# Nanobody designs against a nucleotidyltransferase domain protein

The target is Polymerase beta nucleotidyltransferase domain-containing protein.

Target sequence: MYQTRRTNNQFSKRDEQDLKNFLPLLVKKYRPKKIILFGSRARGDANEKSDVDLVIVANLKVRFFKRIGMILDLYKGKRDLEPLVYTEVEFDKMIKEKRPFIEKVLKEGIILYENRYL

Starting nanobody: EVQLQASGGGLVRPGGSLRLSCAASGFTFSYYAMMWVRQAPGKGLEWVSAILSLDGDTSYADSVKGRFTISRDNAKNTLYLQMNSLKPEDTAVYYCAKGNNTPRLRGIDYWGQGTQVTVSS

Every structure and binding outcome here is predicted rather than measured.

## 1. L54F and D57L

According to the prediction, L54F with D57L makes the binder far worse at holding the target. In CDR2 of the starting design, Leu54 lies against target Tyr86, Glu90, Lys93, Met94 and Arg99. Binder Asp57 forms a salt bridge with target Arg63 and hydrogen-bonds to the backbone of Phe64 and Phe65, which leucine's side chain cannot do. The variant has no reliable placement, and the starting design remains the incumbent.

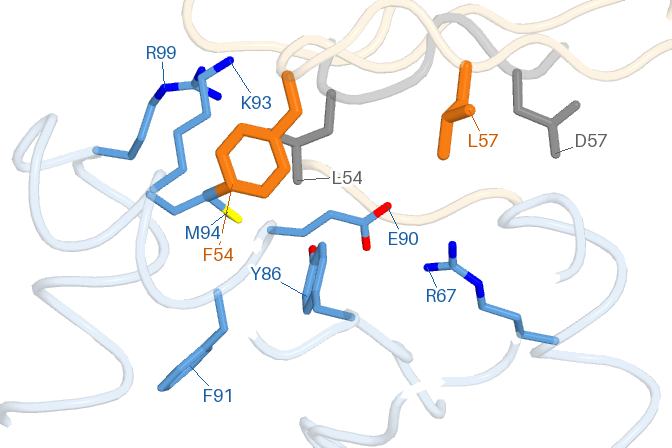
L54F and D57L near target Tyr86, Glu90 and Met94, with old side chains gray, new ones orange and target residues blue. Only one of the repeated predictions is pictured each time, with dashes for its possible hydrogen bonds; the description keeps to bonds found in a majority of the models.

## 2. D55T

D55T versus the incumbent: weaker predicted binding. Binder Asp55 sits near the similarly charged target Glu90, whereas neutral threonine rests against both Glu90 and Phe64. However, binder Leu54 loses target Arg99, and binder Asp57 loses its hydrogen bond to the target's Phe65 backbone. These losses may outweigh the relief from repulsion.

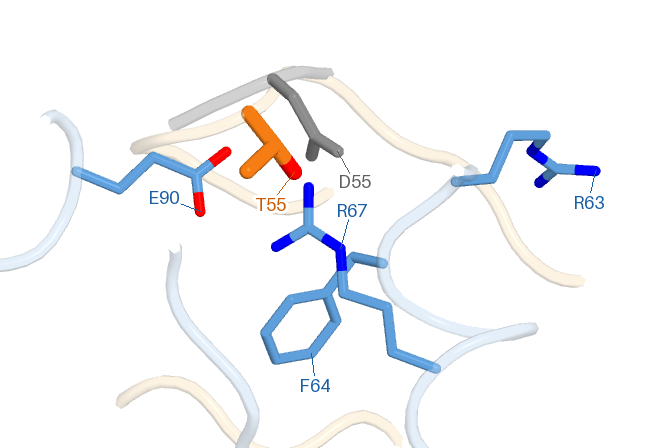
D55T beside target Phe64 and Glu90.

## 3. Y32I, L52Y and T58V

Following Y32I, L52Y and T58V, the complex shows impaired predicted binding. Binder Tyr52 keeps target Phe64 and Phe65 and adds a hydrogen bond to Tyr86. But binder position 32, in CDR1, lets go of target Pro100, and hydrogen bonds disappear between the binder's position 58 backbone and target Arg63, and between binder Ser53 and target Arg99.

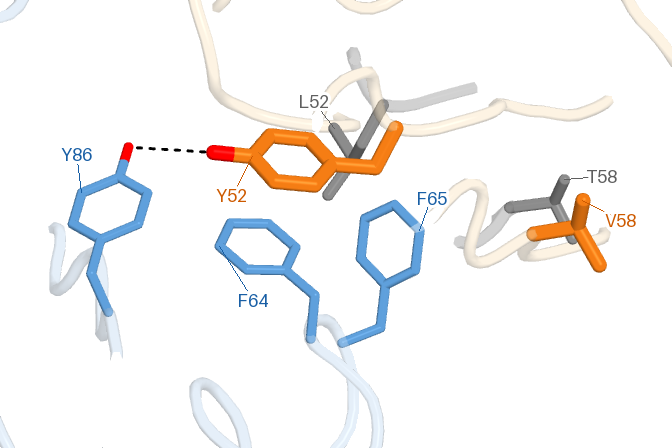
L52Y and T58V with target Phe64, Phe65 and Tyr86.

## 4. S53L and D55L

S53L with D55L is predicted to make the binder much worse at holding the target. Both put leucine in place of polar CDR2 residues, removing the Ser53 hydroxyl that likely supplies the hydrogen bond to target Arg99. No dependable bound structure emerges to show which change matters more.

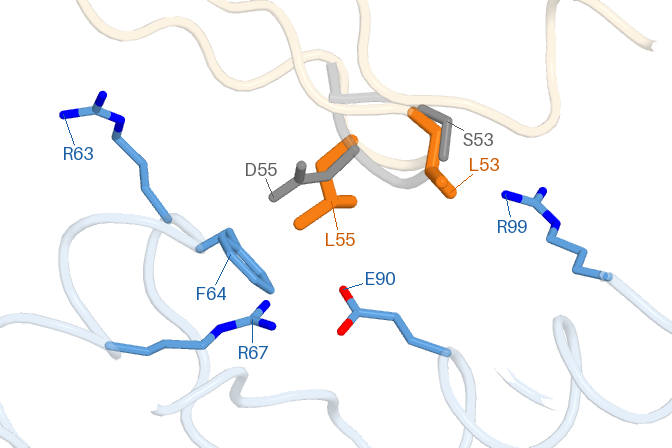
S53L and D55L laid onto the incumbent's pose, near target Phe64, Glu90 and Arg99.

## 5. L54Q and D57Q

L54Q with D57Q versus the incumbent: far weaker computed binding. Glutamine makes binder position 54 polar where it meets target Tyr86 and Met94, and at 57 removes the charge that pairs with target Arg63. Either could hurt, but the variant's position is too uncertain to read new contacts.

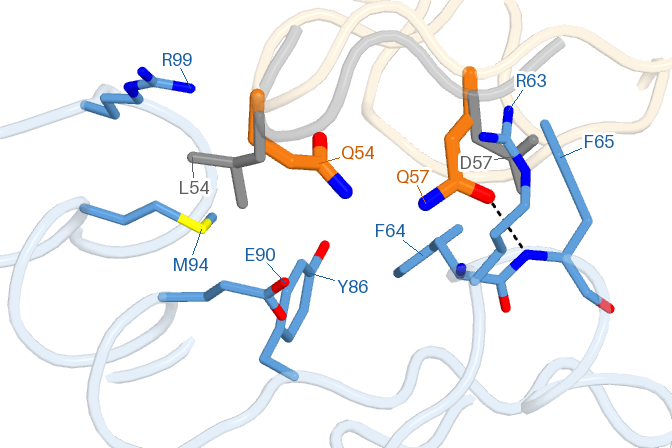
L54Q and D57Q with target Arg63, Phe65, Tyr86 and Met94.

## 6. L52F and S59Y

After L52F and S59Y, the modelled complex shows severely impaired binding. Binder Leu52 and Ser59 both touch target Phe65 in the incumbent. Aromatic replacements may crowd that ring, although there is no trustworthy pose to confirm it.

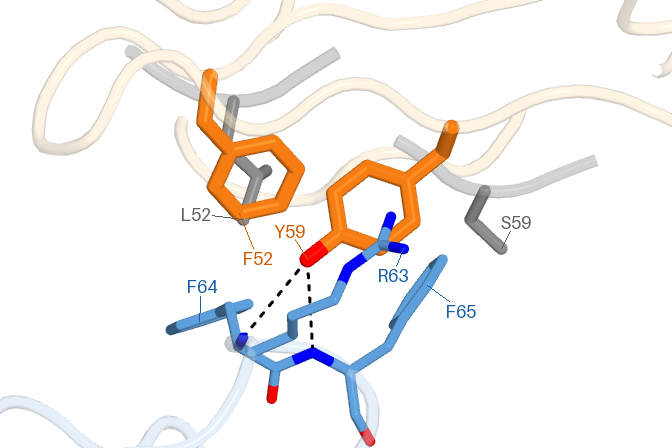
L52F and S59Y around target Arg63, Phe64 and Phe65.

## 7. L54F

In the prediction, L54F alone makes the binder worse at holding the target. Phenylalanine retains target Glu90 but gives up Tyr86, Lys93, Met94 and Arg99. Both side chains are hydrophobic, so this patch seems to select for shape, fitting branched leucine better than a flat ring.

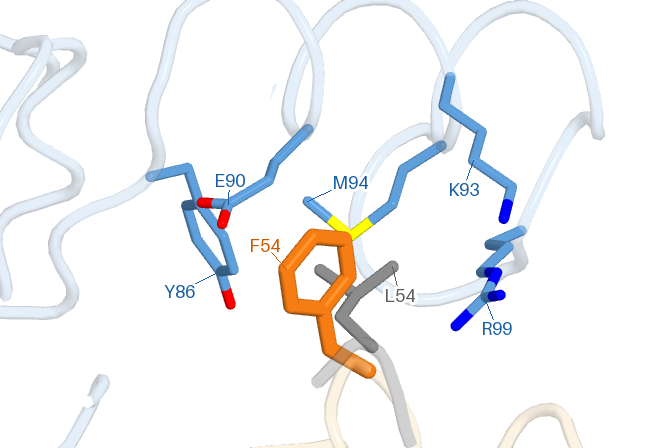
L54F with target Tyr86, Glu90, Lys93, Met94 and Arg99.

## 8. Y31G and L52F

Y31G with L52F versus the incumbent: much weaker predicted binding. Glycine removes the CDR1 ring that lies against target Glu97 and Arg99, while binder position 52 again grows beside target Phe64 and Phe65. The binder cannot be placed with confidence, and the two effects cannot be separated.

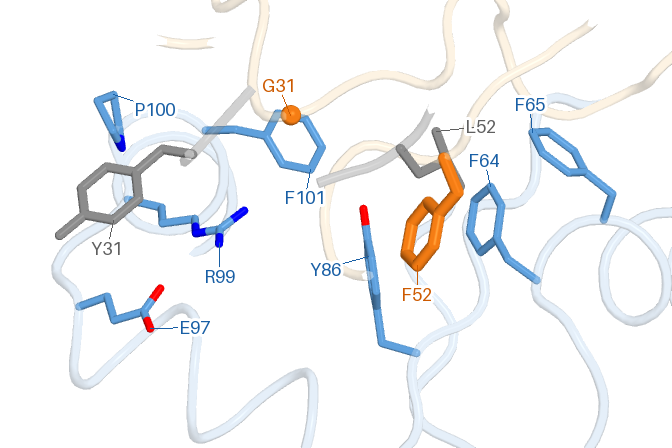
Y31G and L52F with target Phe64, Phe65, Glu97 and Arg99.

## 9. Y31V

Following Y31V, predicted binding is greatly impaired. No convincing pose remains after this single change, which points to the importance of binder position 31. Valine is probably too short to replace the ring against target Glu97 and Arg99.

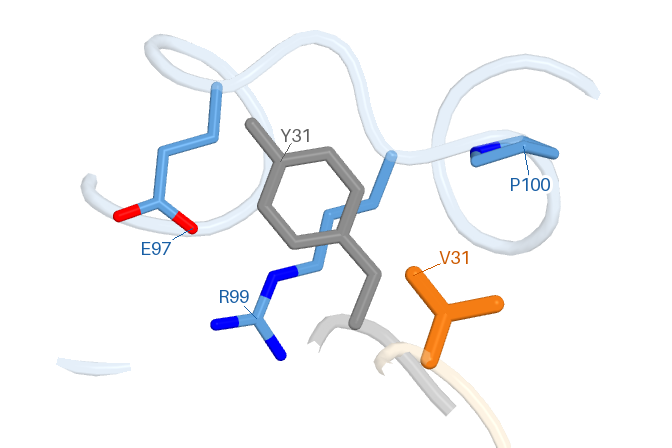
Y31V beside target Glu97, Arg99 and Pro100.

## 10. Y31F and N101F

According to the prediction, Y31F with N101F makes the binder better at holding the target. Binder Phe31 keeps target Glu97 and Arg99 and adds Pro100. In CDR3, binder position 101 trades a hydrogen bond to target Tyr86 for packing against Phe38 and Leu84, while still touching the target's own Phe101. Added nonpolar contact plausibly explains the gain, though neither change is isolated. Both enter the new incumbent.

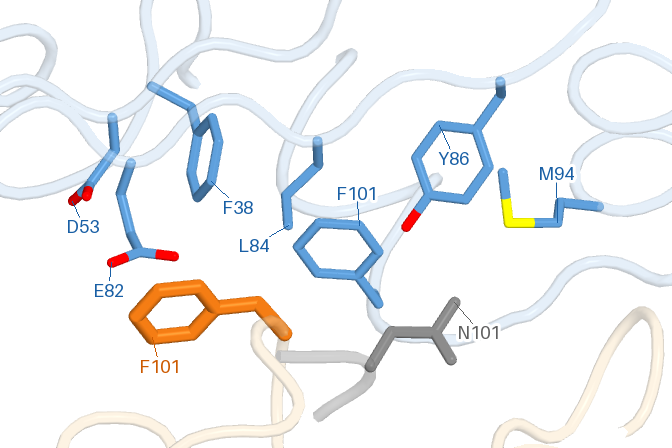
N101F among target Phe38, Leu84, Tyr86 and Phe101.

## 11. L52D

L52D versus the incumbent: stronger predicted binding. Like leucine, aspartate touches target Phe64 and Phe65. Binder Ala50 now reaches target Phe65, and binder Leu54 gains target Phe64 while losing Lys93. A smaller residue may let CDR2 settle against the rings, but the contacts do not explain why a charge suits this spot. L52D is carried forward.

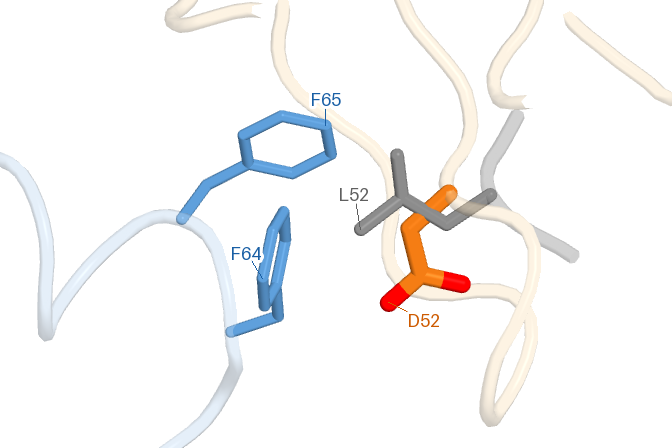
L52D beside target Phe64 and Phe65.

## 12. A50L and D57W

With A50L and D57W, the complex shows sharply impaired predicted binding. Both new residues touch target Phe65, but binder Trp57 lacks aspartate's salt bridge to target Arg63 and its hydrogen bonds to the target backbone. Binder Asp52, Ser59 and Arg106 also lose packing. Bulk appears to be a poor substitute for those polar bonds.

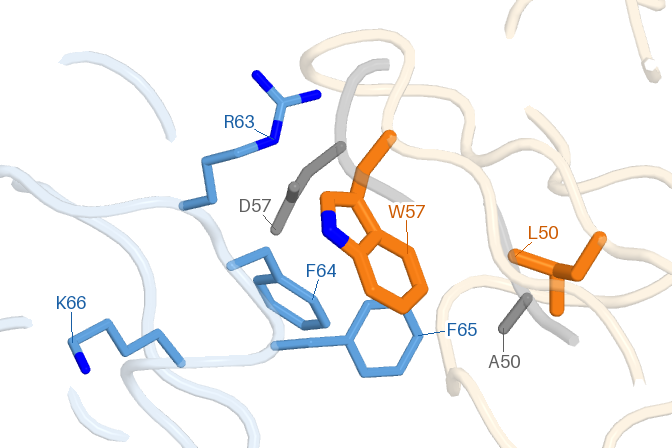
A50L and D57W with target Arg63, Phe64 and Phe65.

## 13. A33M, D55T and G99S

A33M, D55T and G99S together are predicted to improve the binder's hold on the target. None of the replaced residues has a stable target contact in the incumbent. Now binder Met33, in CDR1, meets target Phe65, and binder Thr55 meets target Phe64 and Glu90, while Ser99 in CDR3 stays unengaged. Binder Leu54 exchanges target Phe64 for Lys93 and Arg99, binder Asp57 gains packing against target Phe64, and binder Ala50 loses target Phe65.

D55T alone is unfavorable in design 2, so either its surroundings now suit it or its companions compensate. All three changes join the incumbent.

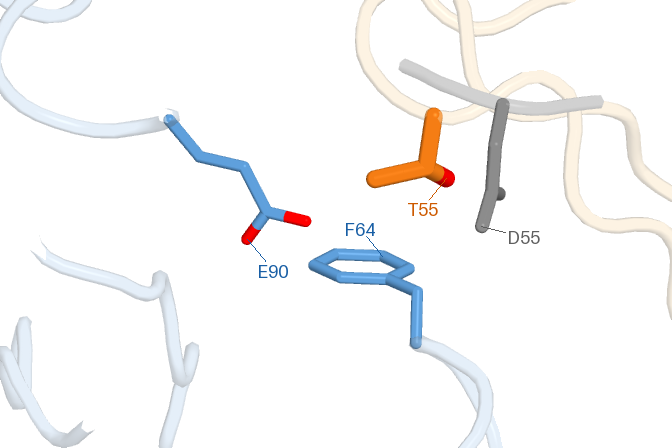
D55T with target Phe64 and Glu90.

## 14. S59W, P103L and R106Y

S59W, P103L and R106Y versus the incumbent: far weaker modelled binding. Arg106 in CDR3 forms salt bridges with target Asp51, Asp53 and Glu82, whereas tyrosine finds no lasting partner. Binder Trp59 and Leu103 still touch target Phe65, but position 103 loses target Ile68, and binder Thr102 loses its hydrogen bond to target Glu82. Removing a positive charge from this acidic patch is a likely contributor.

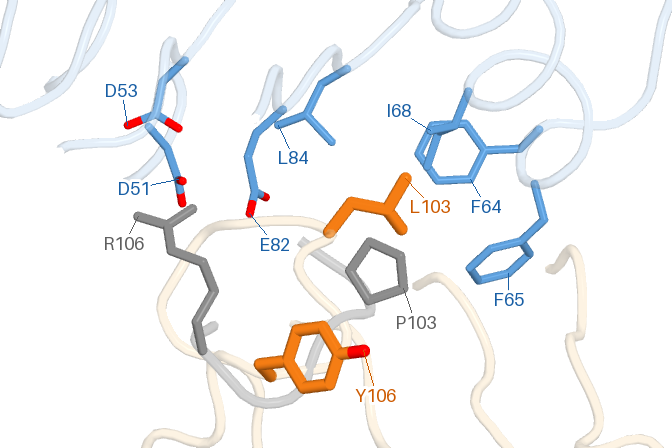
P103L and R106Y with target Asp51, Asp53, Phe65, Ile68 and Glu82.

## 15. Y32R and L54I

Following Y32R and L54I, computed binding is impaired. Binder Tyr32 only grazes target Pro100, and arginine makes no consistent contact. Binder Ile54 keeps all of leucine's partners, so the contacts leave this decline largely unexplained.

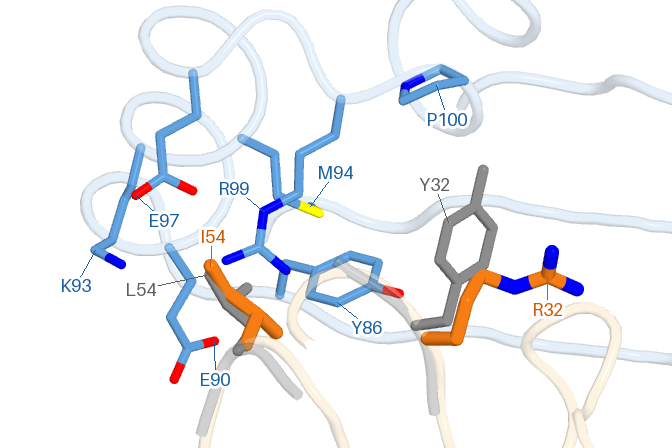
Y32R and L54I with target Tyr86, Met94, Arg99 and Pro100.

## 16. S53F, L54I and S59T

According to the prediction, S53F, L54I and S59T make the binder far worse at holding the target. Binder Phe53 leans on target Met94 and Arg99 but forfeits serine's hydrogen bond, and binder Ile54 loses target Glu90 and Arg99. Binder Thr59 keeps target Phe65. A new hydrogen bond from the binder's Ser30 backbone to target Arg99 apparently does not offset the losses.

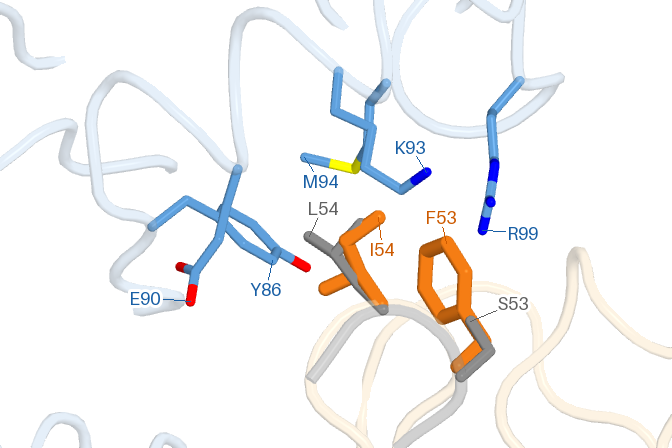
S53F and L54I with target Tyr86, Glu90, Met94 and Arg99.

## What the predictions favor

Design 13 is the best overall, carrying Y31F, A33M, L52D, D55T, G99S and N101F. Its interface is confidently modelled, and its predicted binding is far better than the starting design's.

Final nanobody: EVQLQASGGGLVRPGGSLRLSCAASGFTFSFYMMMWVRQAPGKGLEWVSAIDSLTGDTSYADSVKGRFTISRDNAKNTLYLQMNSLKPEDTAVYYCAKSNFTPRLRGIDYWGQGTQVTVSS

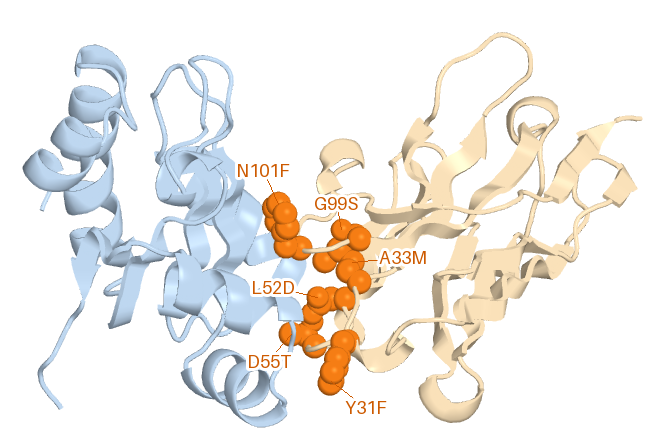
The final complex, with the target pale blue, the binder pale orange and side chains that differ from the start as orange spheres.

Around target Phe64 and Phe65, the predictions favor a close fit with modest side chains: binder Asp52 and Ser59, accompanied by Met33, Thr55 and Pro103. Of the retained changes, only L52D shows a benefit on its own. Elsewhere they favor leucine at binder position 54, against target Tyr86 and Met94, and an aromatic ring at binder position 31, against target Glu97 and Arg99. Phenylalanine at binder position 101 appears to suit the hydrophobic patch at target Phe38 and Leu84.

Polar partners complete the predicted interface. Binder Asp57 engages target Arg63 and the adjacent backbone, binder Ser53 hydrogen-bonds to target Arg99, and binder Arg104 and Arg106 together complement the acidic target residues Asp51, Asp53 and Glu82.

The predictions disfavor removing the ring at binder position 31 or adding one at 54. Judging only from combined changes, they also disfavor aromatic bulk at binder positions 52 and 59, and trading the polar bonds of binder Ser53, Asp57 or Arg106 for hydrophobic surface.